Scientist: The target is a co-chaperone DjlA N-terminal domain-containing protein from Alteromonadaceae, with this sequence: MKFDLFLKSMDMGHCHDQKQREALFDLVLFLIVADGVITEQESEFMHKWLDTIEWNADLSKEEYYTTTLIKCYAAIKTDTVEDYLTHRAKLLIDEDMKQQAMQLVRDVAIADDELDAAEQQAIDLLSELLEK

The starting binder is an antibody Fv: VH: EVQLQESGPSLVKPSQTLSLTCSVTGDFRRILFWSWIRKFPGNKLEYMGYIVLFGGTVYHPSLKSRISITRDTSKNQYYLQLNSVTTEDTATYYCASFEVDVWGAGTTVTVSS VL: DIVLTQSPATLSVTPGDSVSLSCRASQSVEKFIHWYQQKSHESPRLLIKYASTRQSGIPSRFSGSGSGTDFTLSINSVETEDFGMYFCQQLDSVPFTFGGGTKLEIK

The predicted pose of the binder on its target:
């Protein structure tokens, strides 16, 4: 996974809606763990990115990160990925946020030479959902 | 296949620190969340907290001031420390990973003078 | 903390009966509920994950349903090995709290 590409494509500072910032973070985290595992490098990237996000929620950033990981794995283990991704994508109501999510999807598709079937299916679904 | 086994003292005096070890056999890298759970007399379960592989810890708010969960991946071990115990900490302690739905056998700890 | 209220506290039945155990959350936990069985002197055993998905190796007489705040574990035609404690756990929000349990016992 090419983490510097994600960092360059993400600018969360202009969006003040906490729900939309959470939704975008959730989608990125899902793409990173879509094959059911997370590496130390991927975890470091997600924490670094989370540190750049303006955060106004009751949960700490670490609590949000770990509960979101659990929910991502839950969707995979119960074969409810489409429902999970659809729910998170619908929270992105600002057009600028949708475009950032679409750019993320394109960047992941280009940067990861070792996409497995689960990652490709998630990318295809998100592309369809965000084009609406 | 992953197996978990708790070890540590069965009796601890009040005000002391309870220290338990969870030993893991099998491929621990498939397990992302390592939890400590305890069962009080009367069948009440309490989720104490967890540590994430390559990540931090999350603790039950009532325990934050006196709990520590740590790991040593070179030994495939996870640890619980609970400081300043009282008789109310008497319980059976389990380590568990709910990702693969594995629980240890449990270890009963009595806090008594 | 999210409170899970299980009812009834004790359920006395004859083998062959069908039963339903209730778990109610103090706020929505979507489908993030697990159900466990714990027999005497044993560790908890996962029966149902994420409200309705039966864990591998669990007999088909066990099923789960519900979403949001109201959840049910159903056991069709209870067998003698089914007696013991049943717990629900929510995994929506930390801390991942447990219900108080339902004891399933022989009548």
């Amino acid at each position: 996974m090419k983490f510097d590409l994600f960092l360059k494509s993400m600018d969360m500072g202009h969006c003040h809606d906490q729900k939309q910032r959470e939704a975008l973070f959730d989608l990125v985290l899902f793409l990173i763990v879509a094959d059911g595992v997370i590496t130390e490098q991927e975890s470091e990237f997600m924490h670094k990115w989370l540190d750049t996000i303006e955060w106004n929620a009751d949960l700490s950033k670490e609590e949000y990160y770990t509960t979101t990981l659990i929910k991502c794995y839950a969707a995979i283990k119960t074969d409810t990925v489409e429902d999970y991704l659809t729910h998170r994508a619908k929270l992105l109501i600002d057009e600028d946020m949708k475009q950032q999510a679409m750019q993320l999807v394109r960047d992941v598709a280009i940067a990861d030479d070792e996409l497995d079937a689960a990652e490709q299916q998630a990318i295809d679904l998100l592309s369809e959902l965000l084009e609406k | 296949e992953v197996q978990l086994q708790e070890s540590g003292p069965s009796l601890v005096k009040p005000s002391q620190t309870l220290s338990l070890t969870c030993s893991v056999t099998g491929d621990f890298r498939r397990i992302l969340f390592w939890s400590w759970i305890r069962k009080f007399p009367g069948n009440k379960l309490e989720y104490m907290g967890y540590i994430v592989l390559f990540g931090g810890t999350v603790y039950h708010p009532s325990l934050k001031s006196r709990i520590s969960i740590t790991r040593d991946t070179s030994k495939n071990q996870y640890y619980l420390q609970l400081n300043s115990v009282t008789t109310e900490d008497t319980a059976t302690y389990y380590c568990a990973s709910f990702e693969v739905d594995v629980w240890g056998a449990g270890t009963t700890v009595t806090v008594s003078s | 903390d999210i409170v899970l209220t299980q009812s009834p506290a004790t359920l006395s039945v004859t083998p062959g009966d069908s039963v339903s155990l209730s778990c109610r959350a103090s706020q929505s936990v979507e489908k993030f509920i697990h159900w466990y069985q714990q027999k005497s002197h044993e560790s908890p055993r996962l029966l149902i994950k994420y409200a309705s998905t039966r864990q591998s190796g669990i007999p088909s007489r066990f099923s789960g349903s519900g979403s949001g705040t109201d959840f049910t574990l159903s056991i069709n035609s209870v067998e003698t090995e089914d007696f013991g404690m049943y717990f629900c756990q929510q995994l929506d929000s930390v801390p991942f709290t447990f219900g108080g349990g339902t004891k399933l016992e022989i009548k």

Which site are we looking at?

Colleague: With each chain numbered sequentially, it is mainly the target's helical stretch from Glu62 to Thr78, plus helical Glu40, Ser43 and His47, and loop residues Gly36 to Ile38 and Ser60. The starting antibody has no reliable pose there. All structures are predicted, and each effect comes from comparing computed interfaces, not from measurement.

Scientist: In what direction, if any, would heavy-chain Leu32 to Met with Phe33 to Tyr move binding?

Colleague: Downward, in the prediction. These CDR-H1 edits bring a more flexible side chain and a ring hydroxyl, but neither design is placed firmly enough to assign blame. The start remains the working design.

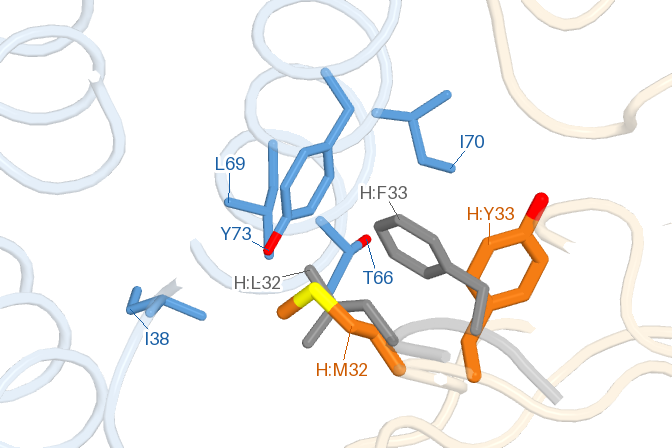
Heavy-chain Leu32 to Met and Phe33 to Tyr, with old side chains gray, new ones orange, and target Ile38, Thr66, Leu69, Ile70 and Tyr73 blue. These views use one predicted model apiece and draw its polar contacts as dashes; the text counts only contacts that most of the models share.

Scientist: What's the verdict on heavy-chain Glu99 to Arg with light-chain Phe96 to Tyr?

Colleague: Unfavorable: weaker predicted binding, so both are dropped. The mutant reverses a charge in CDR-H3 and adds a hydroxyl in CDR-L3. Without a dependable pose, the cause stays open.

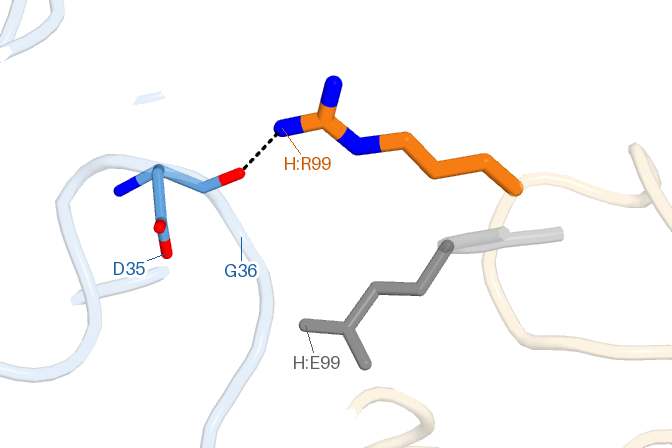
Heavy-chain Glu99 to Arg near target Asp35 and Gly36, with the old binder laid onto the new pose.

Scientist: Is heavy-chain Phe54 to Thr an improvement?

Colleague: No, a predicted regression, and Phe stays. A small polar residue in this CDR-H2 position may offer too little hydrophobic surface, though there are no trustworthy contacts to confirm that.

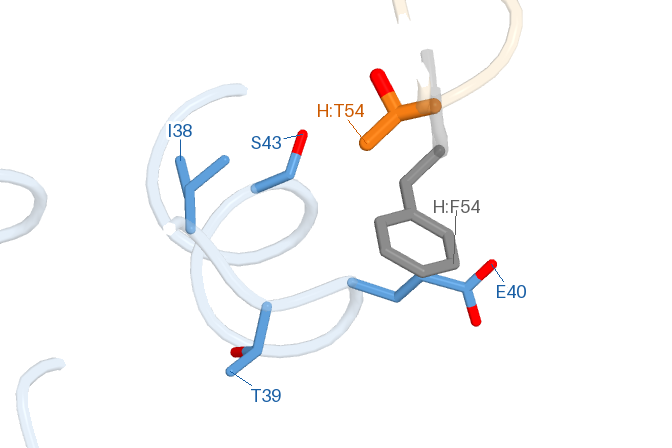
Heavy-chain Phe54 to Thr, with target Ile38, Thr39, Glu40 and Ser43.

Scientist: Any binding penalty from light-chain Tyr50 to Asn with Thr53 to Ile?

Colleague: Yes, a computed penalty, so neither is kept. CDR-L2 gives up an aromatic ring at one position and a hydroxyl at the other. The placement is still uncertain, and the effects can't be separated.

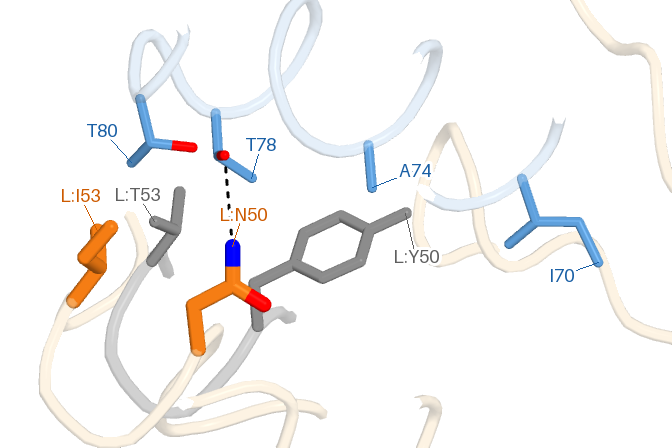
Light-chain Tyr50 to Asn and Thr53 to Ile, with target Ile70, Ala74, Thr78 and Thr80.

Scientist: What does light-chain Tyr50 to Ala do to affinity?

Colleague: It reduces predicted affinity, and Tyr stays. Both mutants lacking this ring fare worse, which suggests it is useful, although neither settles into a clear pose.

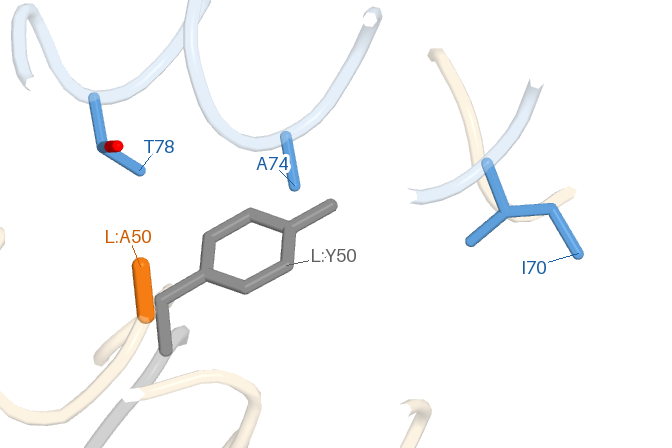
Light-chain Tyr50 to Ala, with target Ile70, Ala74 and Thr78.

Scientist: Which way would heavy-chain Phe33 to Tyr move binding on its own?

Colleague: Downward, as modelled, so it is set aside. The added hydroxyl is unfavorable even without the neighboring Met. Burying it might be costly, but the geometry is too uncertain to tell.

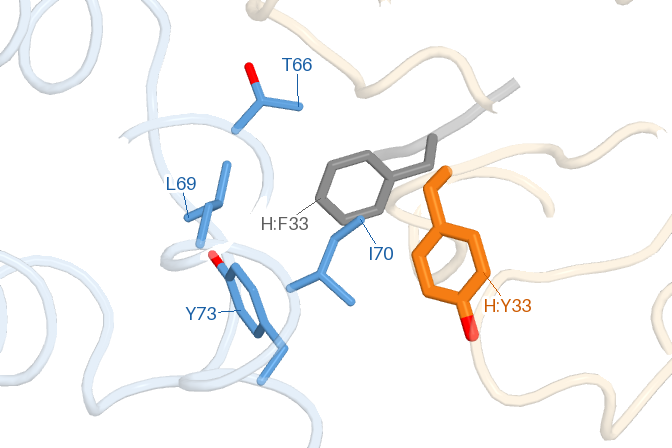
Heavy-chain Phe33 to Tyr, with target Thr66, Leu69, Ile70 and Tyr73.

Scientist: What's the verdict on light-chain Asp92 to Asn?

Colleague: Favorable: stronger predicted binding, and this mutant becomes the working design. There is now a credible pose, in which this CDR-L3 Asn only grazes target Lys71. The edit removes a negative charge while keeping the shape, which may suit an acidic target. That faint contact alone doesn't explain the gain.

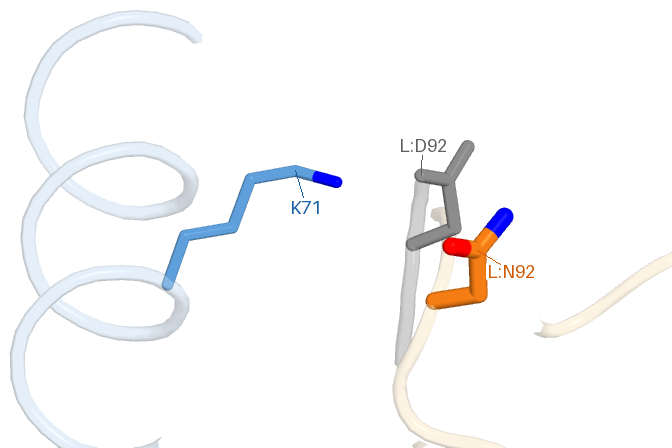
Light-chain Asp92 to Asn, with target Lys71.

Scientist: Does heavy-chain Val52 to Leu improve on that?

Colleague: Yes, a predicted improvement, and it is carried forward. In CDR-H2, Val rests against target Thr66, whereas the longer Leu reaches Glu62 and Tyr65. Elsewhere, heavy-chain Phe54 gains packing against target Ser43 and His47, and heavy-chain Phe98 against target Tyr73, while heavy-chain Phe33 loses target Leu69. The extra carbon seems to help the antibody seat across more of the site.

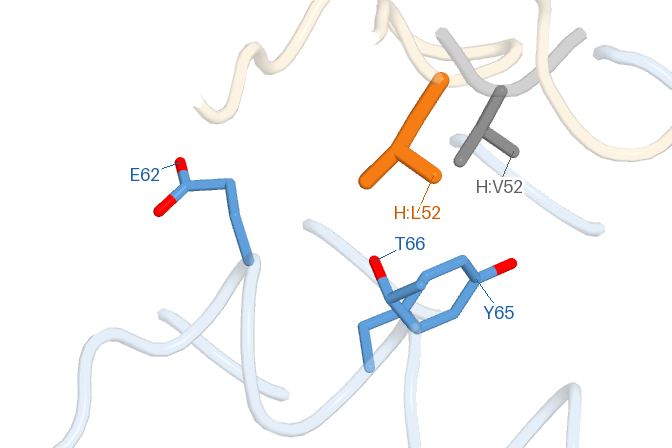
Heavy-chain Val52 to Leu, with target Glu62, Tyr65 and Thr66.

Scientist: Any penalty from heavy-chain Glu99 to Pro with light-chain Phe32 to Leu?

Colleague: None; it's a predicted bonus, and both join the working design. Glu hardly meets target Tyr73, but Pro packs against it, plausibly because a nonpolar ring suits an aromatic surface better than a carboxylate does. In CDR-L1, Leu keeps Phe's contacts with target Ile70 and Lys71 but gives up Ala74. Light-chain Tyr50 trades target Thr78 for Tyr73, and light-chain Thr53 gains a hydrogen bond to the backbone of target Lys77. Neither edit is tested alone, so the credit belongs to the pair.

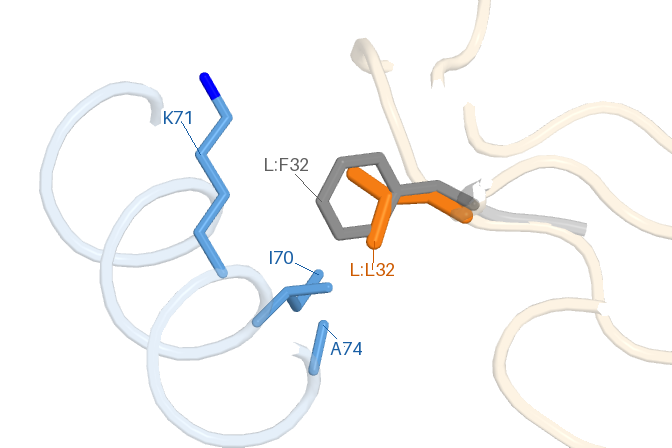
Light-chain Phe32 to Leu, with target Ile70, Lys71 and Ala74.

Scientist: What do heavy-chain Phe54 to Ile and light-chain Lys31 to Ile together do to affinity?

Colleague: They leave predicted affinity about the same, and aren't kept. Heavy-chain Ile54 retains target His47 and exchanges Tyr65 for Ser43. Light-chain Ile31 lies against target Thr78, where Lys has no steady partner. However, heavy-chain Arg30 loses target Val37, and the light-chain Thr53 hydrogen bond disappears, so gains and losses may cancel.

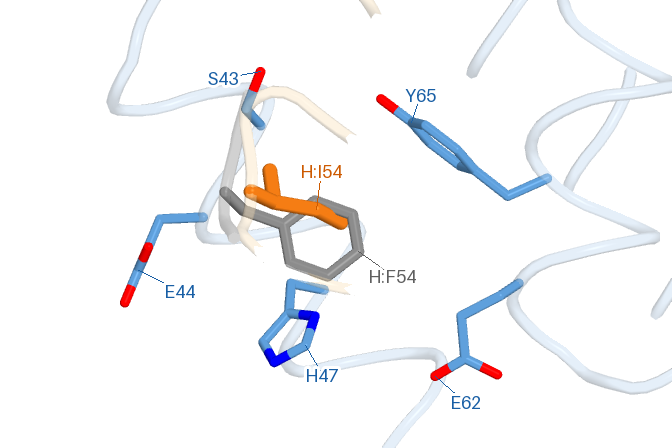
Heavy-chain Phe54 to Ile in the double mutant, with target Ser43, Glu44, His47, Glu62 and Tyr65.

Scientist: In what direction would heavy-chain Phe54 to Ile alone move binding?

Colleague: No real direction; predicted binding stays put, as does the working design. Ile again touches target Ser43 and His47 instead of His47 and Tyr65, so a sizeable hydrophobic side chain seems sufficient here. The two losses elsewhere don't recur, which suggests they depend on the light-chain edit.

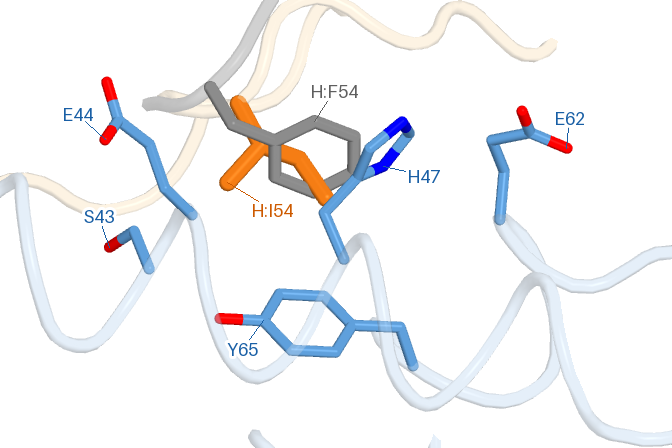
Heavy-chain Phe54 to Ile alone, with target Ser43, Glu44, His47, Glu62 and Tyr65.

Scientist: What's the verdict on light-chain Val94 to Ala?

Colleague: Indifferent: no real change in computed binding, so Val stays. In CDR-L3, Val leans on target Glu63, which Ala scarcely reaches. That packing against a charged residue apparently contributes little.

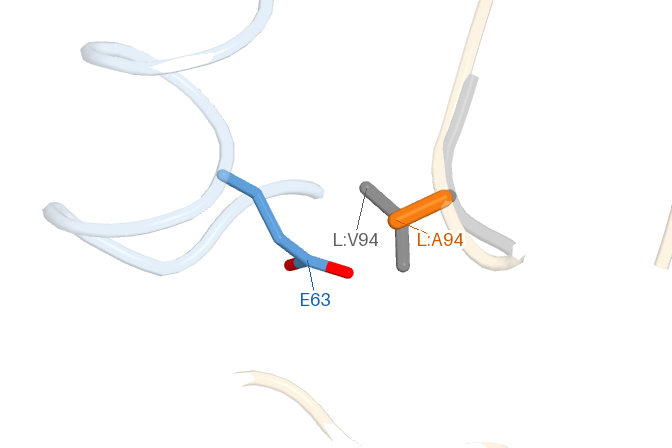
Light-chain Val94 to Ala, with target Glu63.

Scientist: Is heavy-chain Val58 to Ile an improvement?

Colleague: No; predicted binding is neither clearly better nor worse, and the edit isn't adopted. This CDR-H2 Val contacts target Glu62 and Glu63, while Ile contacts only Glu62. The added carbon finds no new partner.

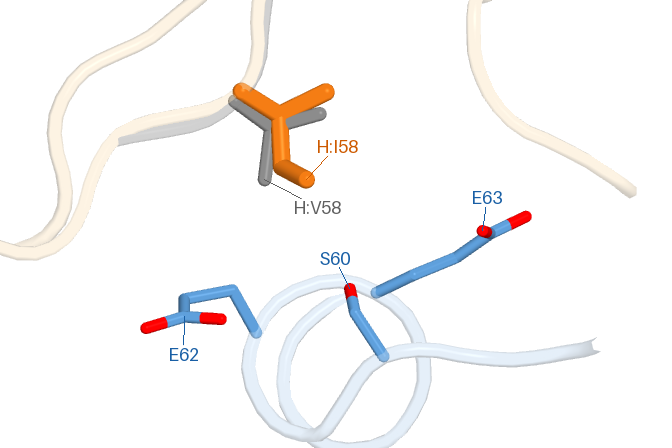
Heavy-chain Val58 to Ile, with target Ser60, Glu62 and Glu63.

Scientist: Any penalty from heavy-chain Gly56 to His?

Colleague: None predicted, and no real bonus either, so Gly stays in CDR-H2. Gly just brushes target Glu62, whereas His packs against target Leu50 and Glu62 and hydrogen-bonds to Asp51. Light-chain Tyr50 regains target Thr78, but light-chain Thr53 loses its bond to target Lys77. A gain at one edge may be offset at the other.

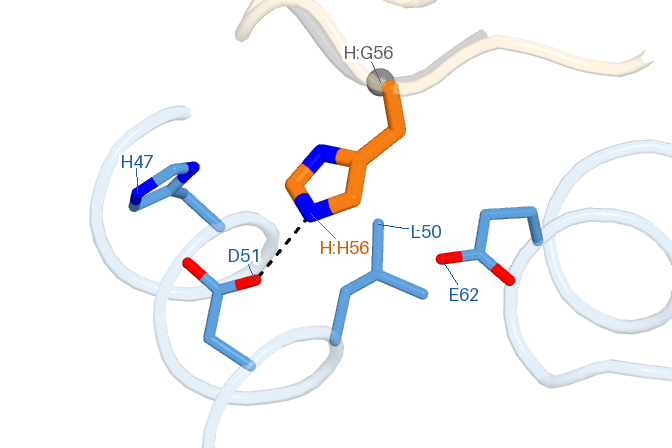
Heavy-chain Gly56 to His, with target His47, Leu50, Asp51 and Glu62.

Scientist: Which design comes out best overall?

Colleague: The one carrying heavy-chain Val52 to Leu and Glu99 to Pro, with light-chain Phe32 to Leu and Asp92 to Asn. Its predicted binding is far better than the start's, though confidence in the interface is only moderate. Its sequence is: VH: EVQLQESGPSLVKPSQTLSLTCSVTGDFRRILFWSWIRKFPGNKLEYMGYILLFGGTVYHPSLKSRISITRDTSKNQYYLQLNSVTTEDTATYYCASFPVDVWGAGTTVTVSS VL: DIVLTQSPATLSVTPGDSVSLSCRASQSVEKLIHWYQQKSHESPRLLIKYASTRQSGIPSRFSGSGSGTDFTLSINSVETEDFGMYFCQQLNSVPFTFGGGTKLEIK

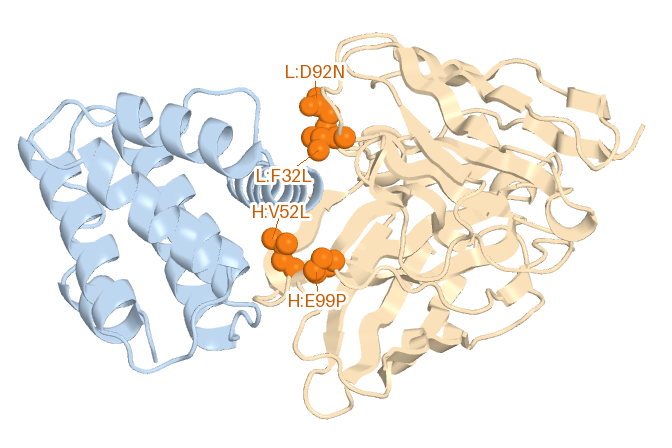
The final complex, with the target pale blue, the binder pale orange, and side chains that differ from the start as orange spheres.

Scientist: So what does this target want from a binder?

Colleague: The predictions favor hydrophobic and aromatic packing along its helical face. Target Tyr73 is met by heavy-chain Leu32, Phe98 and Pro99 and light-chain Tyr50. Target Ile70 is covered by heavy-chain Phe98 and light-chain Leu32, Leu91 and Phe96. Toward target Tyr65 and His47, they favor Leu at heavy-chain 52 and a large nonpolar residue, Phe or Ile, at 54. At light-chain 92, neutral Asn is preferred to Asp.

Hydrogen bonds complete the modelled interface: heavy-chain Tyr50 to target Thr66, heavy-chain Arg30 to the backbone of target Gly36, and light-chain Thr53 to the backbone of target Lys77.

Scientist: And what should a designer avoid?

Colleague: In the starting background, where poses are uncertain, the predictions disfavor Tyr at heavy-chain 33, Thr at heavy-chain 54, removing the light-chain Tyr50 ring, and pairing heavy-chain Arg99 with light-chain Tyr96. Extra contacts at the rim bring no predicted benefit when existing ones are lost along the way.